Shaping a Minibinder Against a Bacterial DUF2147 Domain-Containing Protein

The surface covered by the binder was a patch of strands and loops on a bacterial DUF2147 domain-containing protein. At its centre ran a largely hydrophobic stretch of leucine, glycine, isoleucine and two phenylalanines, with lysine and arginine side chains nearby. The binder had 72 residues and three helices. All structures and binding outcomes here were computed predictions, and none was measured in an experiment.

Target sequence: MKKPFKFLCFVLLVAASSAFAQNNAIVGQWQTIDDASGKPKAIVKIYEQDGNIYGKIIRLFLSAGEDPDPVCFKCTDERKNQKVIGMIILKGSKKRGSEWSGGTILDPENGKTYRCKIWLDEGQLKVRGYLGIFFRTQTWYRVK

Starting binder sequence: QREERRQELLREYAEFIEQNPGVFAVEDEEGSEEEVRAIIAEDAGGDEEEYEIRYEVAMALAEKLREEKRRQ

Every residue numbered above 100 belongs to the target, and all others named here belong to the binder. At the start, binder helix 1 lay against target L131 and F134, the following loop made backbone hydrogen bonds with I133 and F135, and helices 2 and 3 together covered G132 through F134. Each step applied one or more swaps to the best design so far.

Step 1 tested Y13L, and the predicted effect was inconsequential. Tyrosine at this helix 1 position rested against target L131 and F134, and leucine did the same. An aliphatic side chain apparently served these nonpolar partners as well as a ring did. The starting design was retained.

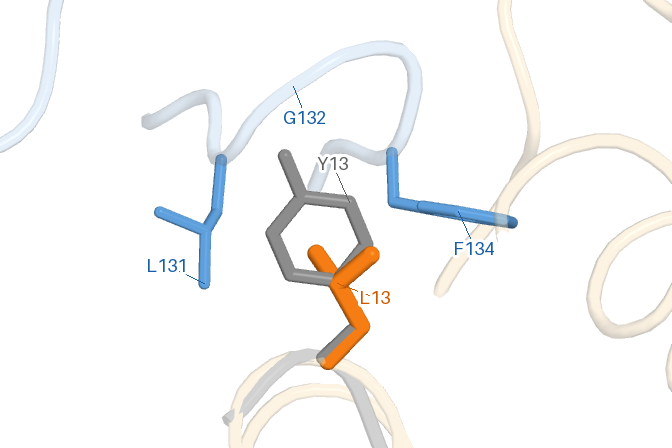
Y13L near target L131, G132 and F134, with the old side chain gray, the new one orange and target residues blue. Each close-up shows one of several predicted models, with close polar atoms joined by dashes; some don't hold up in repeat predictions, and the text doesn't count them.

In step 2, V23L was examined, and predicted binding was diminished by it. The loop valine contacted target F134, while the longer leucine also reached F135 and R136. Broader contact did not mean a better fit, perhaps because the extra bulk crowded a loop that paired with the target backbone. Valine stayed.

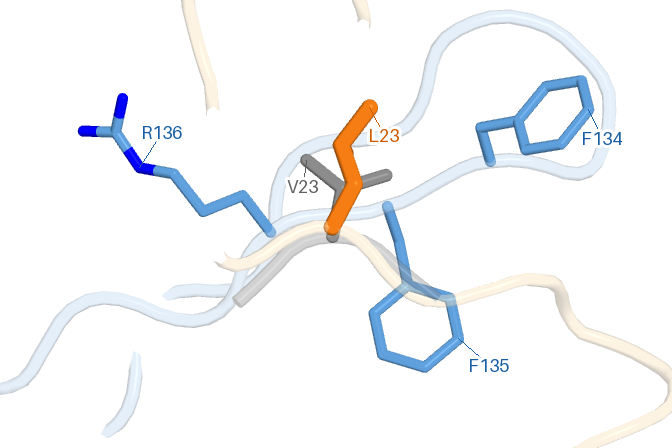
V23L beside target F134, F135 and R136.

With A58Q in place in step 3, the target was predicted to be engaged better than by the starting design. Alanine on helix 3 had touched only target I133. Glutamine kept that contact, reached F134 and formed a hydrogen bond to the I133 backbone. Even a hydrophobic stretch has polar backbone groups, and satisfying one plausibly explained the gain. A58Q was carried forward.

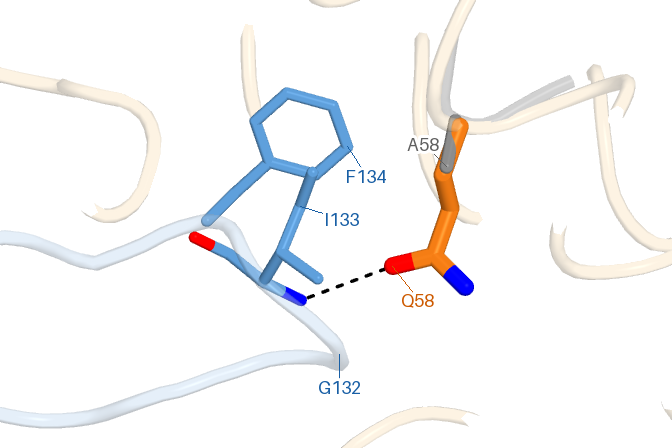
A58Q beside target G132, I133 and F134.

With the best design so far as the baseline, Y13M, F16L, I17V and A25N in step 4 sharply lowered predicted affinity. M13 and V17 preserved the old contacts, but L16 on helix 1 lost target Y114, F134 and F135, meeting only L131 and K112. Loop position 25 moved from F134 to F135, and binder E15 lost its salt bridge with K112. Removing the F16 ring was a likely contributor, though the swaps were tested, and discarded, together.

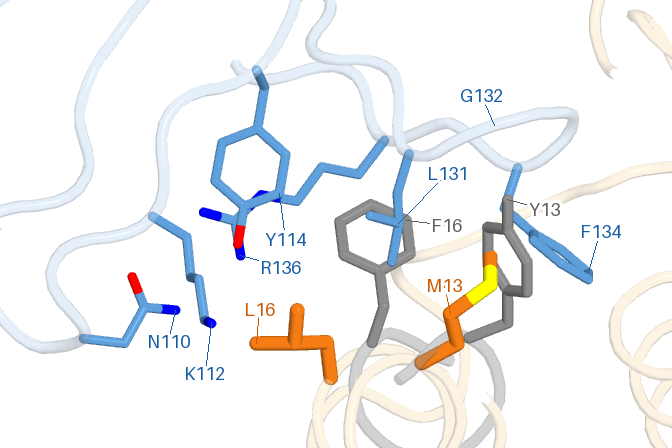
F16L and Y13M among target residues including K112, Y114, L131 and F134.

Step 5 assessed A60E, and the computed verdict was little change. Neither alanine nor glutamate at this helix 3 position made lasting contact with the target, so the new charge presumably had nothing to act on. The swap was not adopted here.

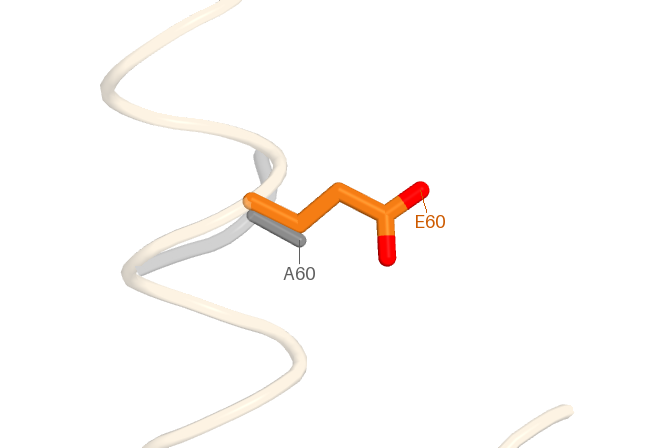
A60E, with no target residue near enough to be drawn.

Step 6 examined A62K, and modelled binding was essentially unaffected. Alanine on helix 3 sat against target F134, and lysine added I133. Its hydrocarbon stem could probably lie along these residues with the charged tip in solvent, making it tolerable without being useful. Alanine remained.

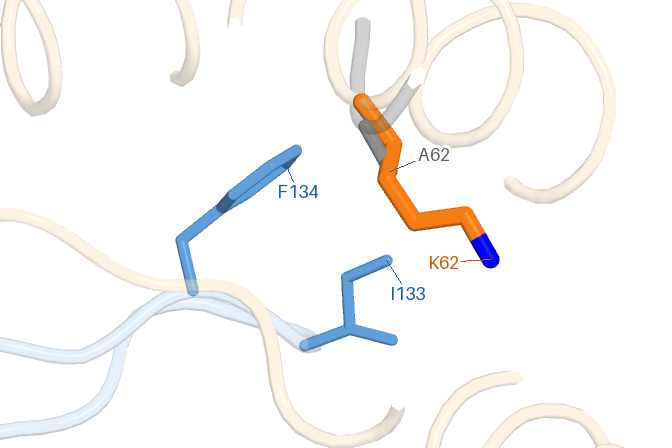
A62K beside target I133 and F134.

With F16I, Q19S, V23F and Q58V in place in step 7, predicted engagement was far worse than for the best design so far. The variant could not be placed reliably on the target, so its contacts were unknown. It gave up the F16 ring and the Q58 amide, shortened a side chain near target N110, and enlarged position 23, where leucine had already fared poorly. Any of these might have contributed, and none was kept.

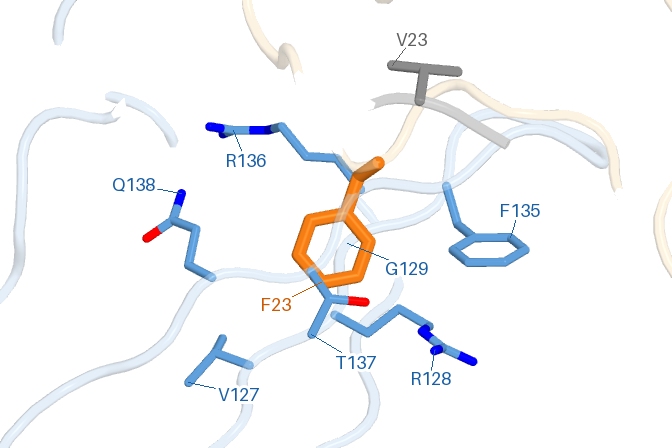
V23F, with the variant laid onto the earlier design's pose, near target residues including R128, F135 and R136.

Against the same baseline, F24H in step 8 kept predicted affinity about level. Both residues lay against target F135 and shared a backbone hydrogen bond with it. Binder V23 gained contact with F135, while L65 lost F134. This loop position seemed to work largely through its main chain, which the swap left intact. Phenylalanine was retained.

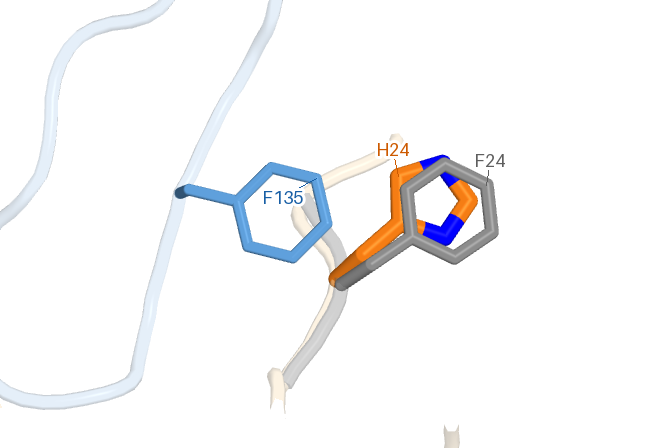
F24H beside target F135.

Step 9 tested Y13H, I17L, V23L and Q58M, and the prediction was strongly detrimental. L17 still met target F134, but H13 lost it and L23 shifted to F135 and R136. M58 covered G132 through F134 without glutamine's hydrogen bond. Binder F16 also lost F135, and I39 lost G132. V23L had been harmful alone, and the other swaps probably deepened the loss. The set was dropped.

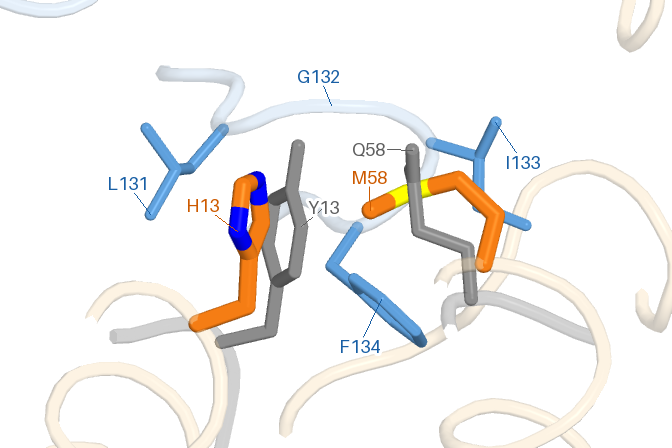
Q58M and Y13H near target L131, G132, I133 and F134.

When I39V was examined in step 10, predicted binding was diminished. Both side chains on helix 2 contacted target G132 and I133, so the contacts did not explain the result. Valine, one carbon smaller, may simply have filled the space less snugly. Isoleucine stayed.

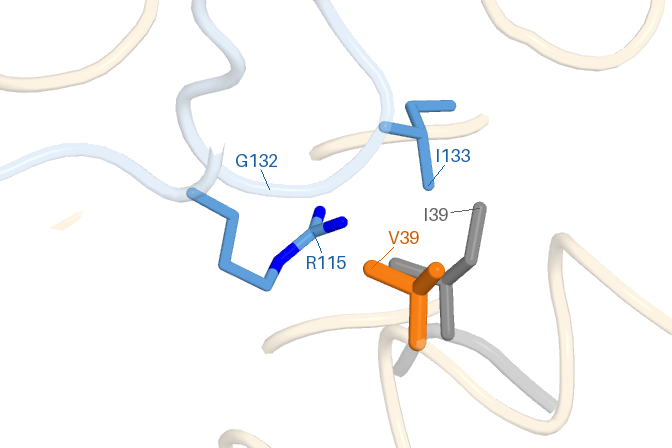
I39V near target R115, G132 and I133.

With I17A in place in step 11, the target was expected to be held less well than by the best design so far. Isoleucine had reached from helix 1 to target F134, whereas alanine made no stable contact. Binder N20 lost its hydrogen bond to R136, F16 picked up contact with that arginine, and the K112 salt bridge passed from E15 to E12. Leaving part of the F134 ring uncovered was the likely cost, and the swap was rejected.

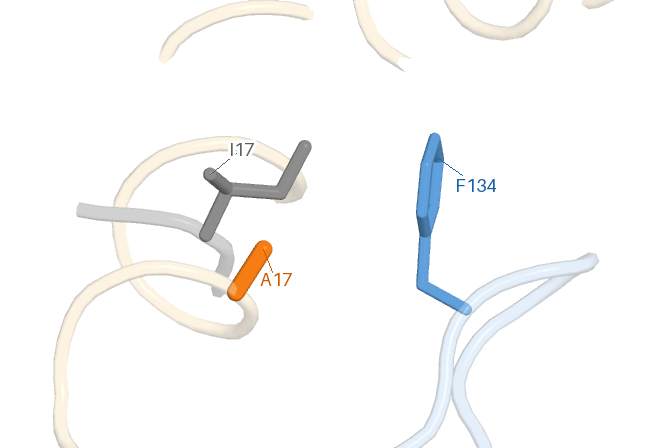
I17A beside target F134.

Relative to the best design so far, E12I, Y13R, L61A and L65V in step 12 greatly lowered computed affinity. On helix 1, I12 settled against target L131, and R13 kept L131 and F134. On helix 3, A61 still met F134, but V65 only grazed it and Q58 lost it. A charge beside that ring, combined with thinner hydrophobic cover, might have been responsible. None of the swaps went forward.

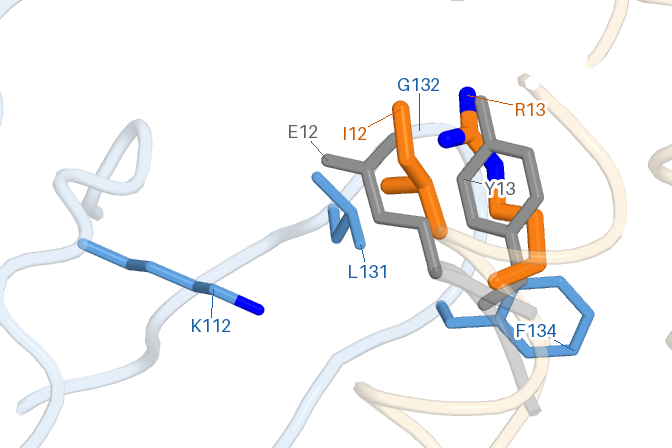
Y13R and E12I near target K112, L131, G132 and F134.

Step 13 assessed F16V, and the predicted effect was detrimental. Phenylalanine had spanned target Y114, L131, F134 and F135, while valine reached only L131 and K112. Binder E15 lost its salt bridge and N20 let go of R136, although Y13 and F24 gained contacts. As with leucine in step 4, a smaller aliphatic side chain seemed unable to bridge the target's aromatic rings. F16 was kept.

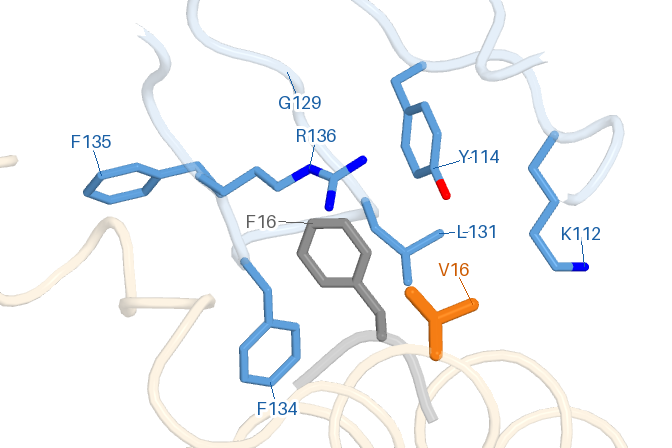
F16V among target residues including Y114, L131, F134 and F135.

Step 14 examined Q58Y, which weakened modelled binding. Tyrosine lay against target G132 and I133 but lost both F134 and the hydrogen bond to the I133 backbone. Binder F16 also lost F135, and I40 lost I133. The rigid ring probably could not place its hydroxyl where the glutamine amide had been, and may have disturbed nearby packing. Glutamine remained.

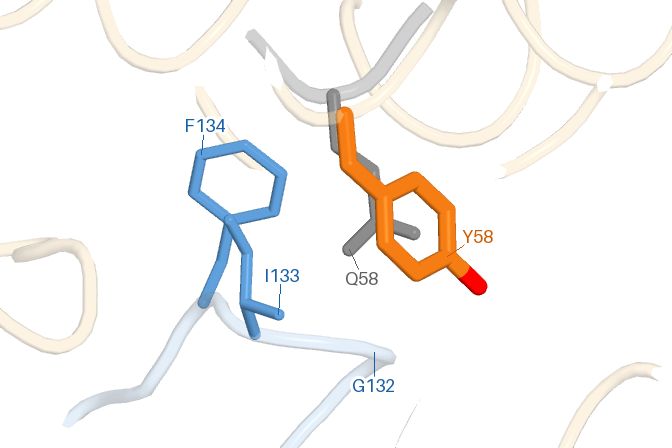
Q58Y beside target G132, I133 and F134.

With F16L, G22D, I39Y and L61R in place in step 15, predicted engagement fell far below that of the best design so far. No dependable binding arrangement emerged, so only the old contacts offered clues. The swaps removed the F16 ring, replaced a flexible loop glycine near target F135 and R136, added bulk by G132 and I133, and put a charge where leucine had met F134. Their effects could not be separated, and all were discarded.

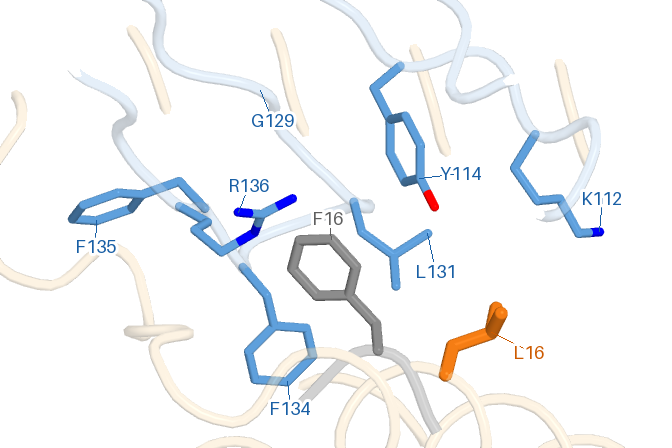
F16L near target residues including Y114, L131, F134 and F135.

From the same baseline, F16K, V23D, A25P and L61S in step 16 lowered predicted affinity by a wide margin. The variant's position on the target was again too uncertain to interpret. Each original residue had touched target F134, and charged or polar replacements would be expected to suit that ring poorly. Proline might also have distorted the loop's backbone pairing. The set was rejected.

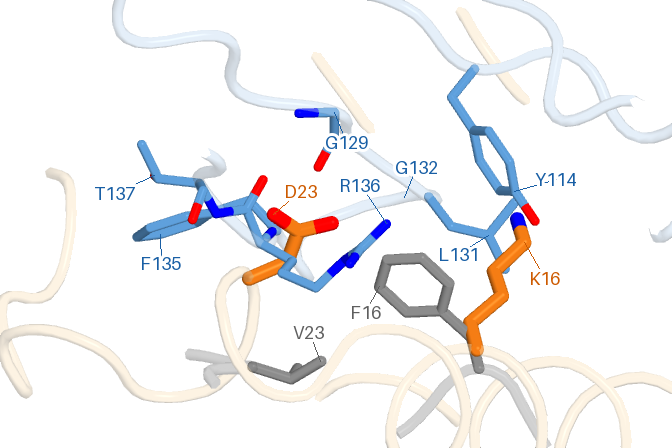
F16K and V23D, with the variant laid onto the earlier design's pose, near target residues including Y114, L131, F135 and R136.

Step 17 tested Q19M, F24L, Q58A and L61M, and the computed verdict was strongly detrimental. M19 rested against target N110, and L24 and M61 preserved the old contacts. A58, however, lost F134 and the I133 hydrogen bond. Binder I17 also lost F134, E15 lost its salt bridge, and hydrogen bonding to R136 passed from N20 to the P21 backbone. Reversing step 3 probably explained part of the decline, and nothing was kept.

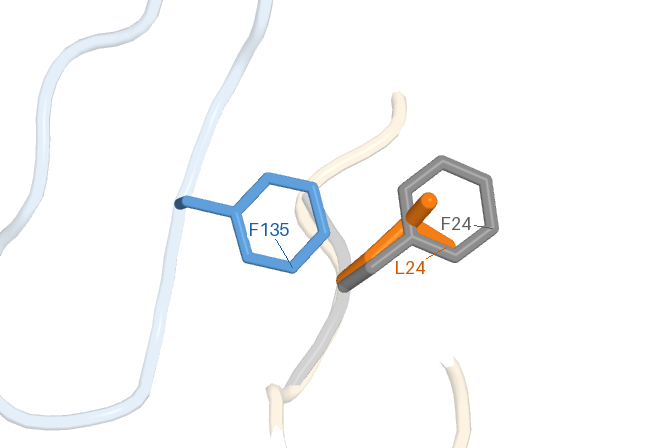
F24L beside target F135.

In step 18, Q19R, F24R, E27I and A60E were examined, and predicted binding was enhanced by them. R19 on helix 1 only brushed target N110, as glutamine had. In the loop, R24 kept the contact and backbone hydrogen bond with F135, and I27 lightly touched I133, where glutamate had made no lasting contact. E60 stayed clear of the target. Binder V23 gained F135, while I39 lost I133. These small shifts did not clearly explain the gain, and no single swap could be credited, although A60E alone had been neutral. All four were carried forward.

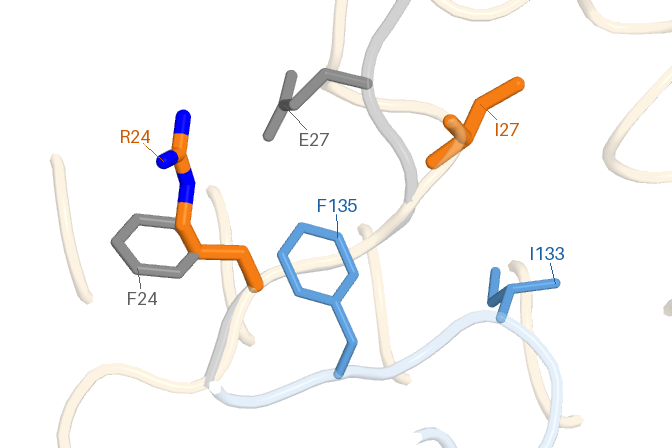
F24R and E27I near target I133 and F135.

With this new best design as the baseline, E12L, V23I, L61Y and A62R in step 19 sharply lowered predicted affinity. L12 still met target L131, and Y61 still met F134. I23 kept F134 but traded F135 for R136, R62 only skimmed I133 and F134, and binder I39 regained I133. Several larger side chains may have crowded F134, though the contacts did not establish this. The swaps were set aside.

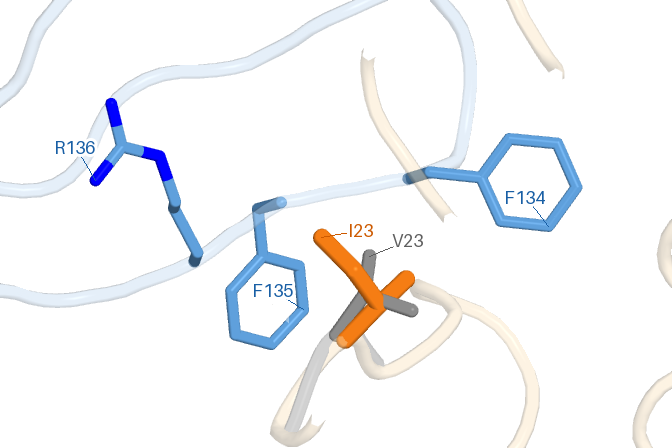
V23I beside target F134, F135 and R136.

The best design overall came from step 18 and carried Q19R, F24R, E27I, A58Q and A60E. It was predicted to bind far better than the start, with a confidently modelled interface that also included a salt bridge from binder D43 to target R115.

Final binder sequence: QREERRQELLREYAEFIERNPGVRAVIDEEGSEEEVRAIIAEDAGGDEEEYEIRYEVQMELAEKLREEKRRQ

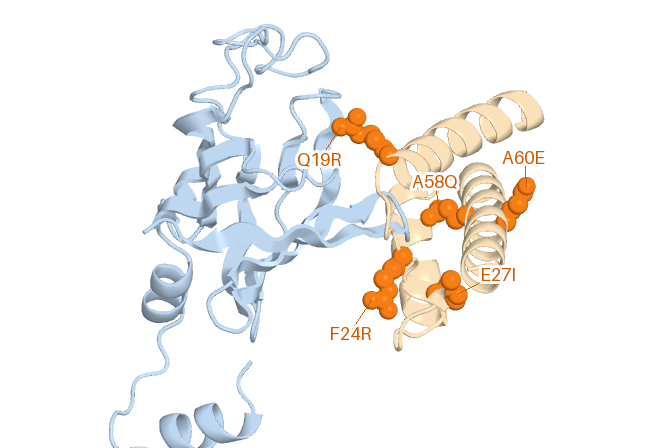
The whole final complex, with the target pale blue, the binder pale orange and side chains that differ from the start as orange spheres.

The predictions favored a closely fitted hydrophobic cradle around target L131 through F135, centred on F134. On the binder, that meant phenylalanine at 16 to span the aromatic patch, isoleucine at 17 to reach F134, a compact valine at 23, and isoleucine at 39 beside G132, with Y13, A25, I40, L61 and A62 completing the lining. They also favored hydrogen bonds to the target backbone, from the main chain at binder positions 24 and 26 and from glutamine at 58, the only single swap that improved predicted binding.

There was room for leucine at 13, histidine or arginine at 24, glutamate at 60 and lysine at 62. The predictions argued against shrinking 16, 17 or 39, enlarging 23, or giving up the glutamine at 58. They also disfavored changing several residues around target F134 at once, whether the replacements were charged or nonpolar.